# Side-chain replacements in a minibinder against a PD(D/E)XK endonuclease domain

The target was a PD(D/E)XK endonuclease domain-containing protein from Ktedonobacteraceae.

Target sequence: MLTRKVKNNTARKGEITETIVLAKLVELGYECLLPFGHDSRYDIAIDDGGKLIRVQCKTARYIEEIGCVHFPTVTTYARVGGKQHIRKGYKGQIEYFGVYCPDLGKVYLVPIEDAPEYEMTLRLQPTKNNQEKGVRWAKDYEV

Starting binder sequence: RRGVRTVEVDGVELTFELVEDTREDPPRPKLRVRSDNPGEAIPMSAEDLAAVKAGIEEFEEIYPDLFQ

Predicted starting complex, target first:
């Protein structure tokens, strides 16, 4: 019998997301590399025989009111003793976000080049007023 | 045997292997994962993955000289 420390909700969601994204990638036939420790800025790397394809996993939410999947594209943490939040992006450190939306049971692979600086929405439902230029459709990233 | 584990999840075999990734500087150990049955869904839980990682961490402690 193993006795375990109960993990907080955020850490468990991250572990579930990483597992689901990993399972999807290996189901598709990729070989993946997982780093040890907590100092890597990516969770999974795809080994395609060349350069590493680094993937940072993110848990998304579906926002019914606007018909979009939403996830952060930075890590946010507070400075010790401070009231400011520090946000760190991933440019130059990863190639993709691997995004799991539990509400929909879907996984998305989003190139870092397509991601805004702080957060991203992926649209499922049409816009009300016809403007579709610059829209990022969830179906275009779904795996 | 050392640094390799095969786990079966609902009839799908997954192979986990401790490797040294020389594409990083300095080279770093990583856990390689692949399916022996690509195309089949894999209902691996987060606890399954954590258990494999914990078992392989002992291997990393034993092989510091392999990753000089």
């Amino acid at each position: 019998m193993l006795t375990r420390k109960v993990k907080n909700n955020t850490a468990r969601k991250g572990e579930i997301t990483e597992t689901i994204v990993l399972a999807k990638l290996v189901e598709l036939g990729y070989e993946c590399l997982l780093p040890f420790g907590h100092d890597s800025r990516y969770d999974i790397a795809i080994d395609d025989g060349g350069k590493l394809i680094r993937v940072q996993c993110k848990t998304a939410r579906y926002i019914e009111e606007i018909g979009c999947v939403h996830f952060p594209t930075v890590t946010t943490y507070a400075r010790v003793g401070g009231k400011q939040h520090i946000r760190k992006g991933y440019k130059g450190q990863i190639e993709y976000f691997g995004v799991y939306c539990p509400d929909l049971g879907k996984v998305y692979l989003v190139p870092i080049e397509d991601a805004p600086e702080y957060e991203m929405t992926l649209r499922l439902q049409p816009t009300k007023n016809n403007q579709e230029k610059g829209v990022r459709w969830a179906k275009d990233y779904e795996v | 045997r050392r640094g390799v584990r095969t786990v079966e999840v609902d009839g799908v075999e997954l192979t986990f292997e401790l490797v040294e990734d020389t594409r990083e500087d300095p080279p770093r150990p990583k856990l390689r994962v692949r399916s022996d049955n690509p195309g089949e869904a894999i209902p691996m839980s987060a606890e399954d993955l954590a258990a494999v990682k914990a078992g392989i961490e002992e291997f990393e402690e034993i092989y510091p000289d392999l990753f000089q």

All structures and outcomes described here were computed, and none rests on a binding measurement.

## 1. Position 53

Replacing K with R at position 53, in the binder's helix, made the modelled interaction stronger. K53 had made no steady contact with the target, whereas R53 packed against target E15, perhaps helped by its longer reach and broad, positively charged tip. Binder I42 also gained a backbone hydrogen bond to target E27, although binder E57 now lay near the like charge of E15. This design became the baseline.

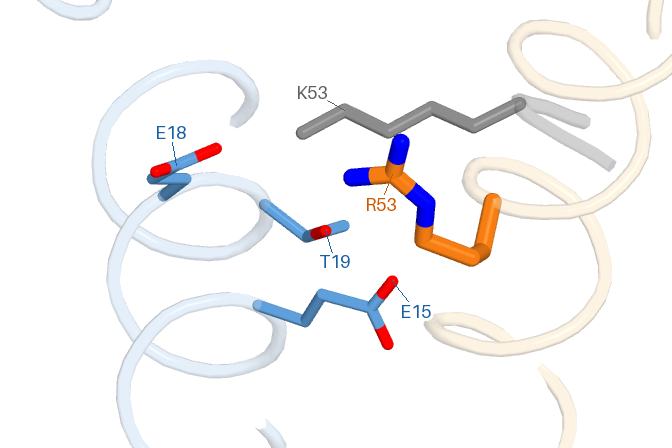
K to R at position 53 near target E15, E18 and T19, with the old binder overlaid on the new pose (old side chain gray, new orange, target residues blue). Throughout, dashed lines are the polar contacts of just the one model drawn; the discussion ignores those that don't recur across predictions.

## 2. Position 9

With V changed to I at position 9, the modelled interaction stayed about the same. Neither side chain made steady contact with the target from this site in the binder's first strand. The baseline kept V9.

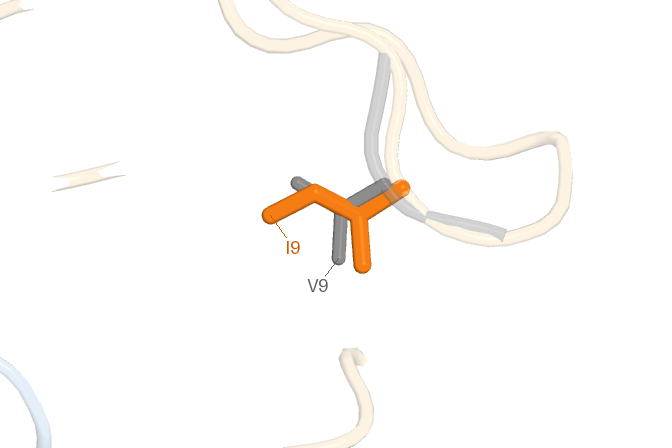
V to I at position 9, with no target residue near enough to show.

## 3. Position 30

Changing K to E at position 30 weakened the modelled interaction. From the binder's third strand, K30 had packed against target L33 and L34 and hydrogen-bonded to target Y42. The shorter, acidic E30 kept only L33. Binder R28 also lost its salt bridge to target D39, and new packing elsewhere evidently did not compensate. K30 was retained.

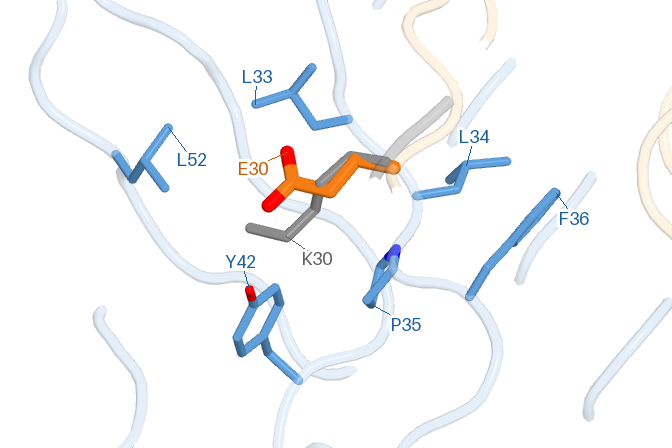
K to E at position 30, beside target L33, L34, P35 and Y42.

## 4. Position 32

A replacement of R with K at position 32 left the modelled interaction essentially unchanged. Both residues, on the binder's third strand, formed a salt bridge with target E31 and packed against target L33. Either long, positive side chain appeared adequate, and R32 stayed.

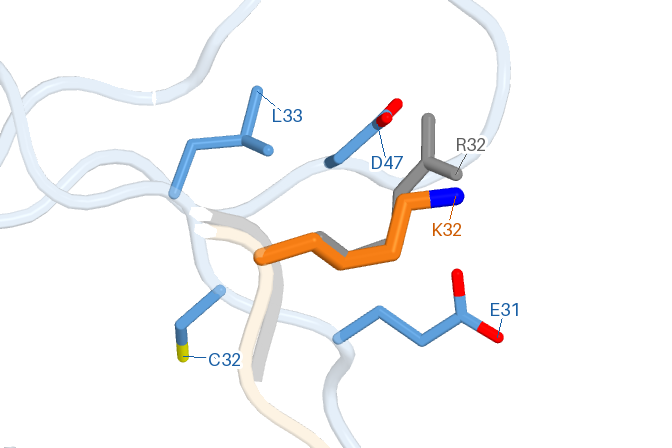
R to K at position 32, beside target E31, C32, L33 and D47.

## 5. Position 63

The design with Y changed to M at position 63 showed little difference in the modelled interaction. In this binder loop, M63 packed against target F36, where Y63 had made no steady contact. The added hydrophobic contact brought no clear benefit and was not carried forward.

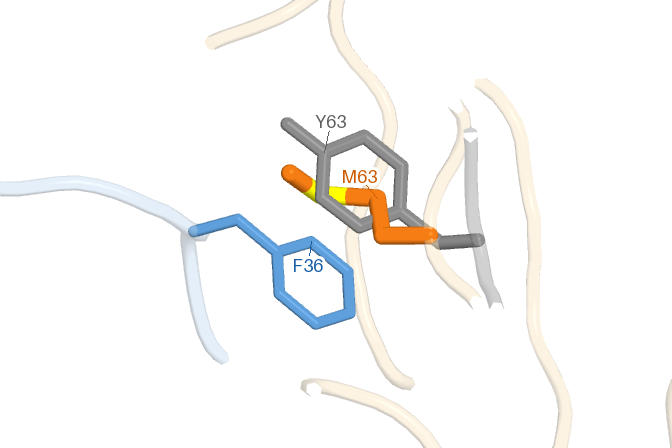
Y to M at position 63, near target F36.

## 6. Position 44

The modelled interaction grew stronger when M was replaced with Y at position 44. From a binder loop, M44 had rested on target I20 and A23. Y44 kept I20, gave up A23 and reached target Y100 and V107, while binder I42 stopped packing against target E27. The broad aromatic ring probably covered this largely hydrophobic patch better than the slender methionine. This design, carrying R53 and Y44, became the baseline.

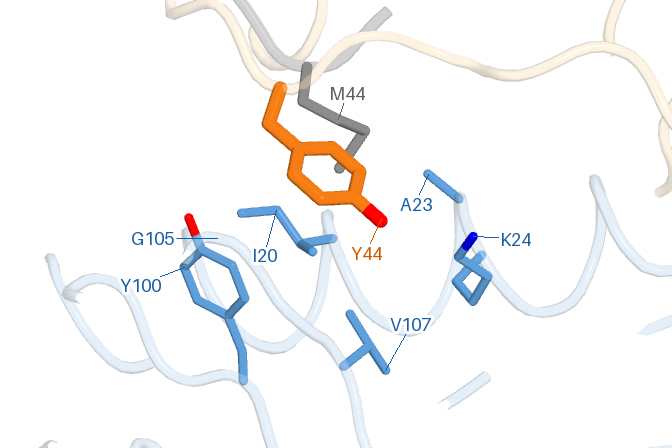
M to Y at position 44, among target I20, A23, Y100 and V107.

## 7. Position 30

Replacing K with A at position 30 gave a weaker modelled interaction. A30 still touched target L33 but lost the lysine's packing on target L34 and P35 and its hydrogen bond to target Y42. A new backbone hydrogen bond between binder P29 and target F36 did not make up the difference. Since both neutral A and acidic E fell short, lysine's reach and hydrogen-bond donor probably mattered, beyond simply avoiding a negative charge. The baseline kept K30.

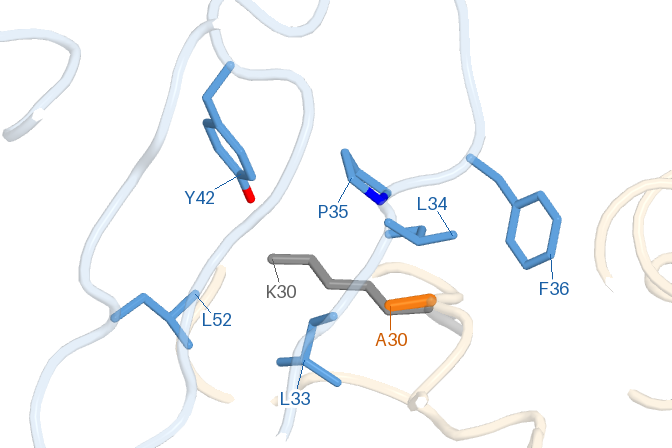
K to A at position 30, beside target L33, L34, P35 and Y42.

## 8. Position 66

Exchanging L for I at position 66 had no appreciable effect on the modelled interaction. Both isomers packed against target F36 from the binder's C-terminal loop, suggesting that this contact tolerated a change in branching. L66 remained.

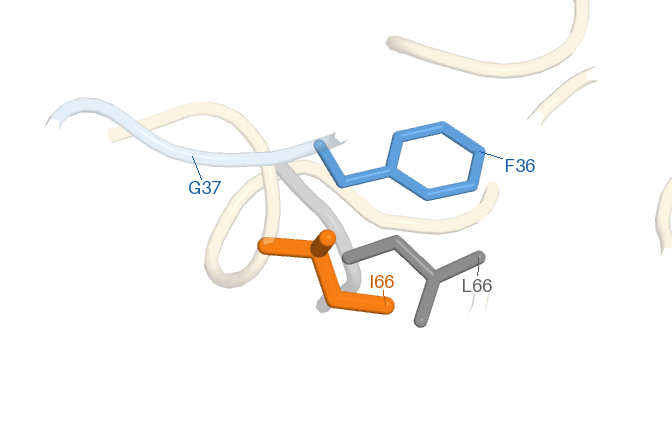
L to I at position 66, near target F36 and G37.

## 9. Position 53

Changing R back to K at position 53 made the modelled interaction much weaker. In this background, both residues packed against target E15 and formed a salt bridge with it. Elsewhere, binder Y44 lost target V107, and binder I42 regained its packing on target E27. These modest shifts did not explain the size of the loss, but both comparisons at this position favored arginine, which was kept.

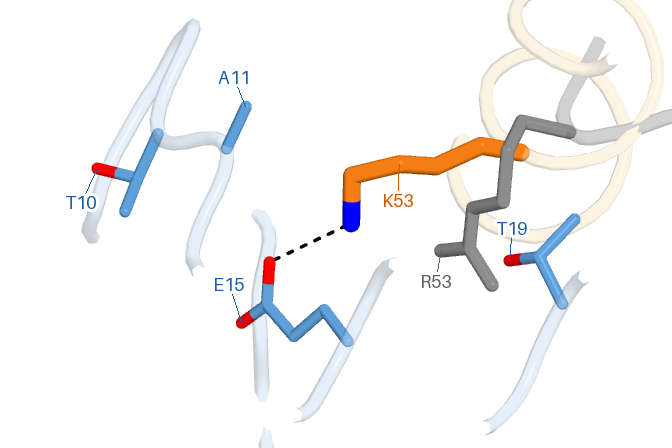
R to K at position 53, near target T10, A11, E15 and T19.

## 10. Position 41

The modelled interaction held roughly steady after a replacement of A with G at position 41. Either residue only grazed target E27 from this binder loop. Binder V33 lost its packing on target V26 without evident cost, and the baseline kept A41.

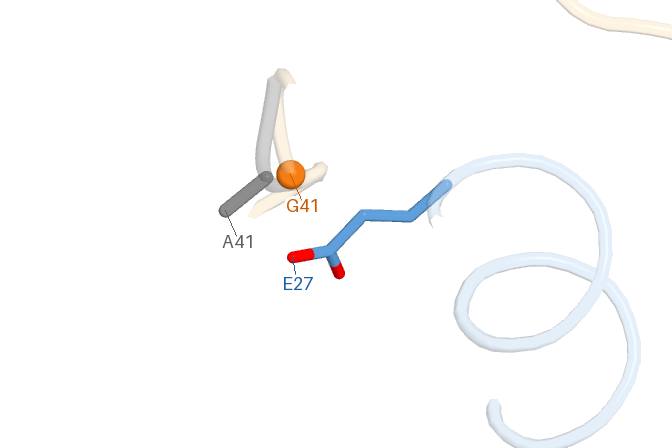
A to G at position 41, near target E27.

## 11. Position 49

With L changed to R at position 49, the modelled interaction became weaker. L49, in the binder's helix, had packed against target T19 and I20. R49 kept these contacts and added target I16, but binder Y44 lost target Y100 and V107. A long, charged side chain may have suited this mostly nonpolar surface poorly and disturbed the tyrosine, which shared I20. L49 was retained.

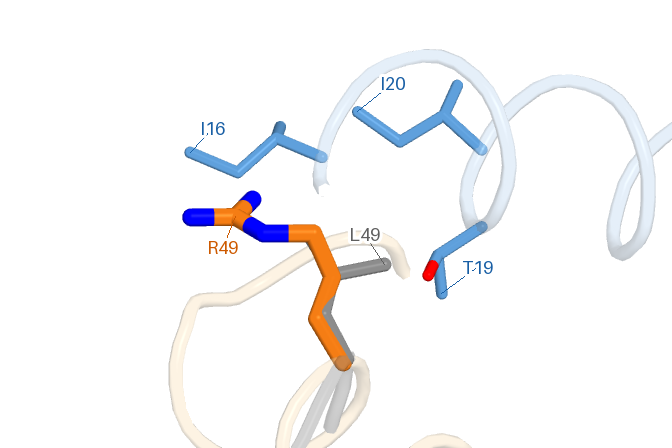
L to R at position 49, beside target I16, T19 and I20.

## 12. Position 32

Replacing R with L at position 32 weakened the modelled interaction sharply. The complex could no longer be predicted with confidence, so no new contacts could be assigned. Leucine could not form the salt bridge to target E31 that R and K had both made, a plausible cause. R32 stayed.

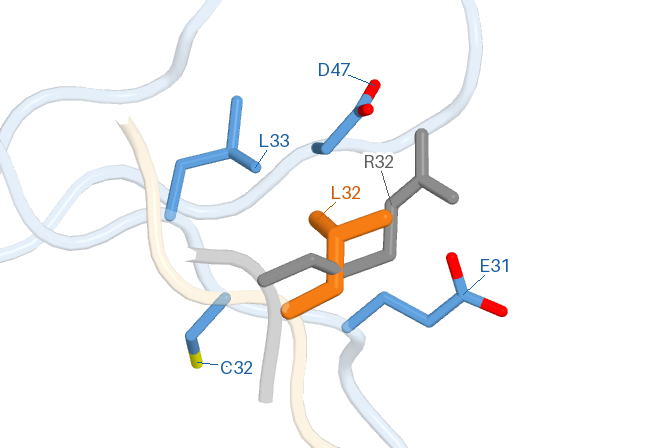
R to L at position 32, overlaid on the baseline pose near target E31, C32, L33 and D47.

## 13. Position 40

A change of E to N at position 40 left the modelled interaction much as before. Both loop residues scarcely reached target E27, and removing the negative charge brought no clear gain. Binder Y63 took up packing on target F36 as binder F67 lost it, and binder V33 lost target V26. The replacement was not adopted.

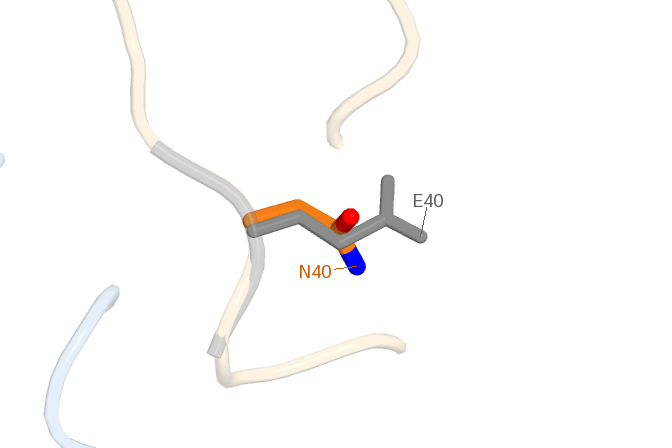
E to N at position 40, with no target residue near enough to show.

## 14. Position 31

The modelled interaction was far weaker with L replaced by Y at position 31. In the binder's third strand, L31 had hydrogen-bonded backbone to backbone with target L34 and packed against target L34 and F36. The new design yielded no reliable pose. The bulkier ring may have crowded this site and disrupted the strand pairing, so the baseline kept L31.

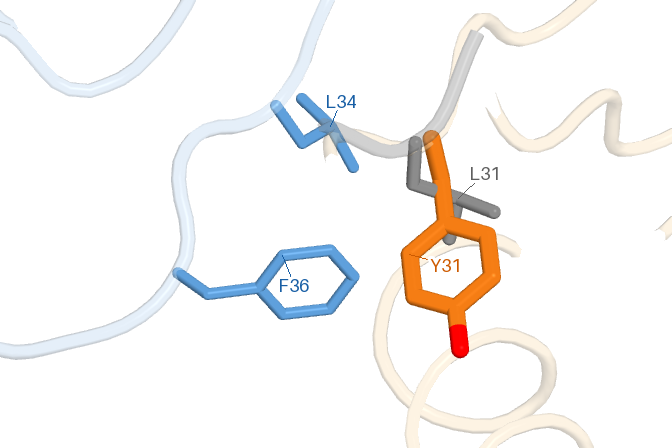
L to Y at position 31, overlaid on the baseline pose near target L34 and F36.

## 15. Position 40

Replacing E with Y at position 40 made no real difference to the modelled interaction. Even this large ring only brushed target E27, consistent with a site at the margin of the interface. E40 remained.

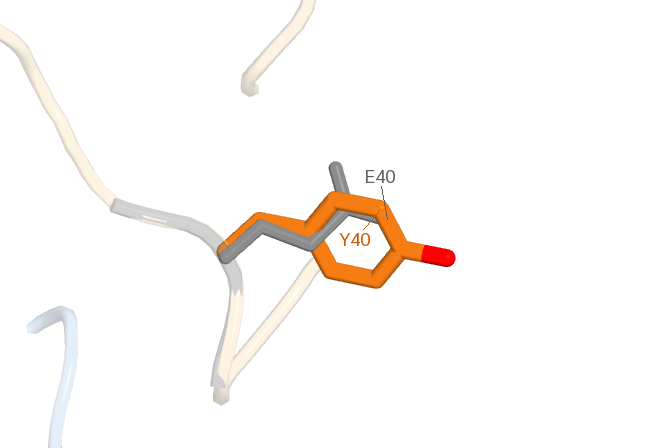
E to Y at position 40, with no target residue near enough to show.

## 16. Position 32

When R was changed to F at position 32, the modelled interaction became much weaker. The binder's placement was uncertain, as it had been with leucine. Neither an aliphatic nor an aromatic side chain had substituted for R or K, supporting the inference that target E31 needed a positive partner. R32 was kept.

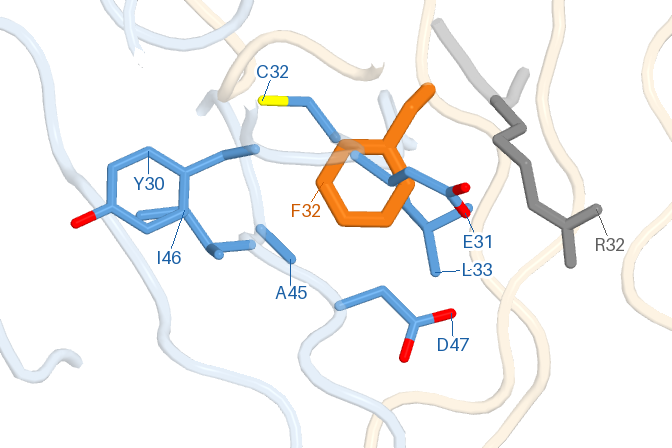
R to F at position 32, overlaid on the baseline pose near target E31, C32, L33 and D47.

## 17. Position 14

Changing L to E at position 14 greatly weakened the modelled interaction. No dependable pose emerged, although L14, in the binder's second strand, had made only marginal contact with target V26. That contact did not explain the loss; the charge may instead have disturbed the binder's own hydrophobic packing. L14 was retained.

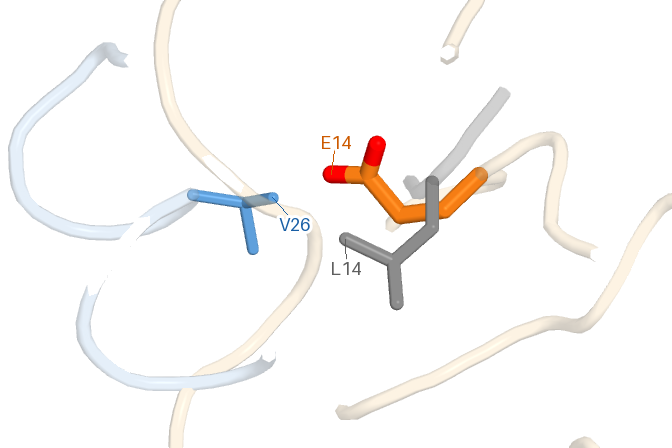
L to E at position 14, overlaid on the baseline pose near target V26.

## The final design and the target's preferences

The best design was the sixth, combining K to R at position 53 with M to Y at position 44. Its modelled interaction was much stronger than that of the starting binder, and its interface was predicted with confidence.

Final binder sequence: RRGVRTVEVDGVELTFELVEDTREDPPRPKLRVRSDNPGEAIPYSAEDLAAVRAGIEEFEEIYPDLFQ

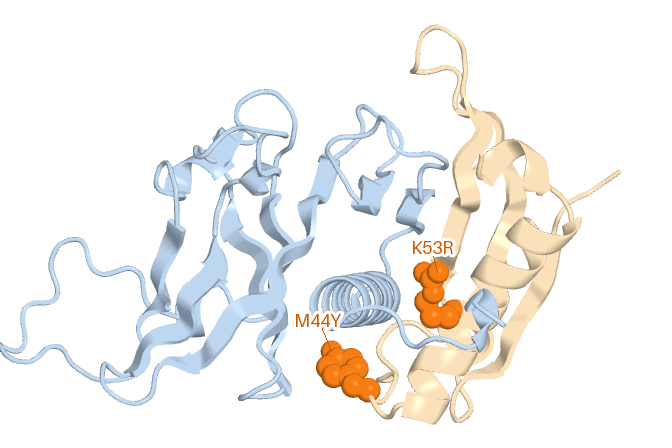
The final complex, with the target pale blue, the binder pale orange and the side chains that differ from the start as orange spheres.

The predictions favored an interface built around the binder's third strand, where L31 and V33 paired through their backbones with target L34 and C32. Along this strand they favored lysine at position 30 to reach target Y42, leucine at 31 against target L34 and F36, and R or K at 32 opposite target E31. Beyond it, they preferred tyrosine at 44 over target I20, Y100 and V107, leucine at 49 against target T19 and I20, and arginine rather than lysine at 53 beside target E15. Binder R23 and R28 formed salt bridges with target D47 and D39, but neither was varied.

The replacements tried at binder positions 9, 40, 41, 63 and 66 made little predicted difference. The predictions argued against a short or acidic residue at 30, a bulky ring at 31, a hydrophobic residue in place of the charge at 32, and charged replacements for the leucines at 14 and 49.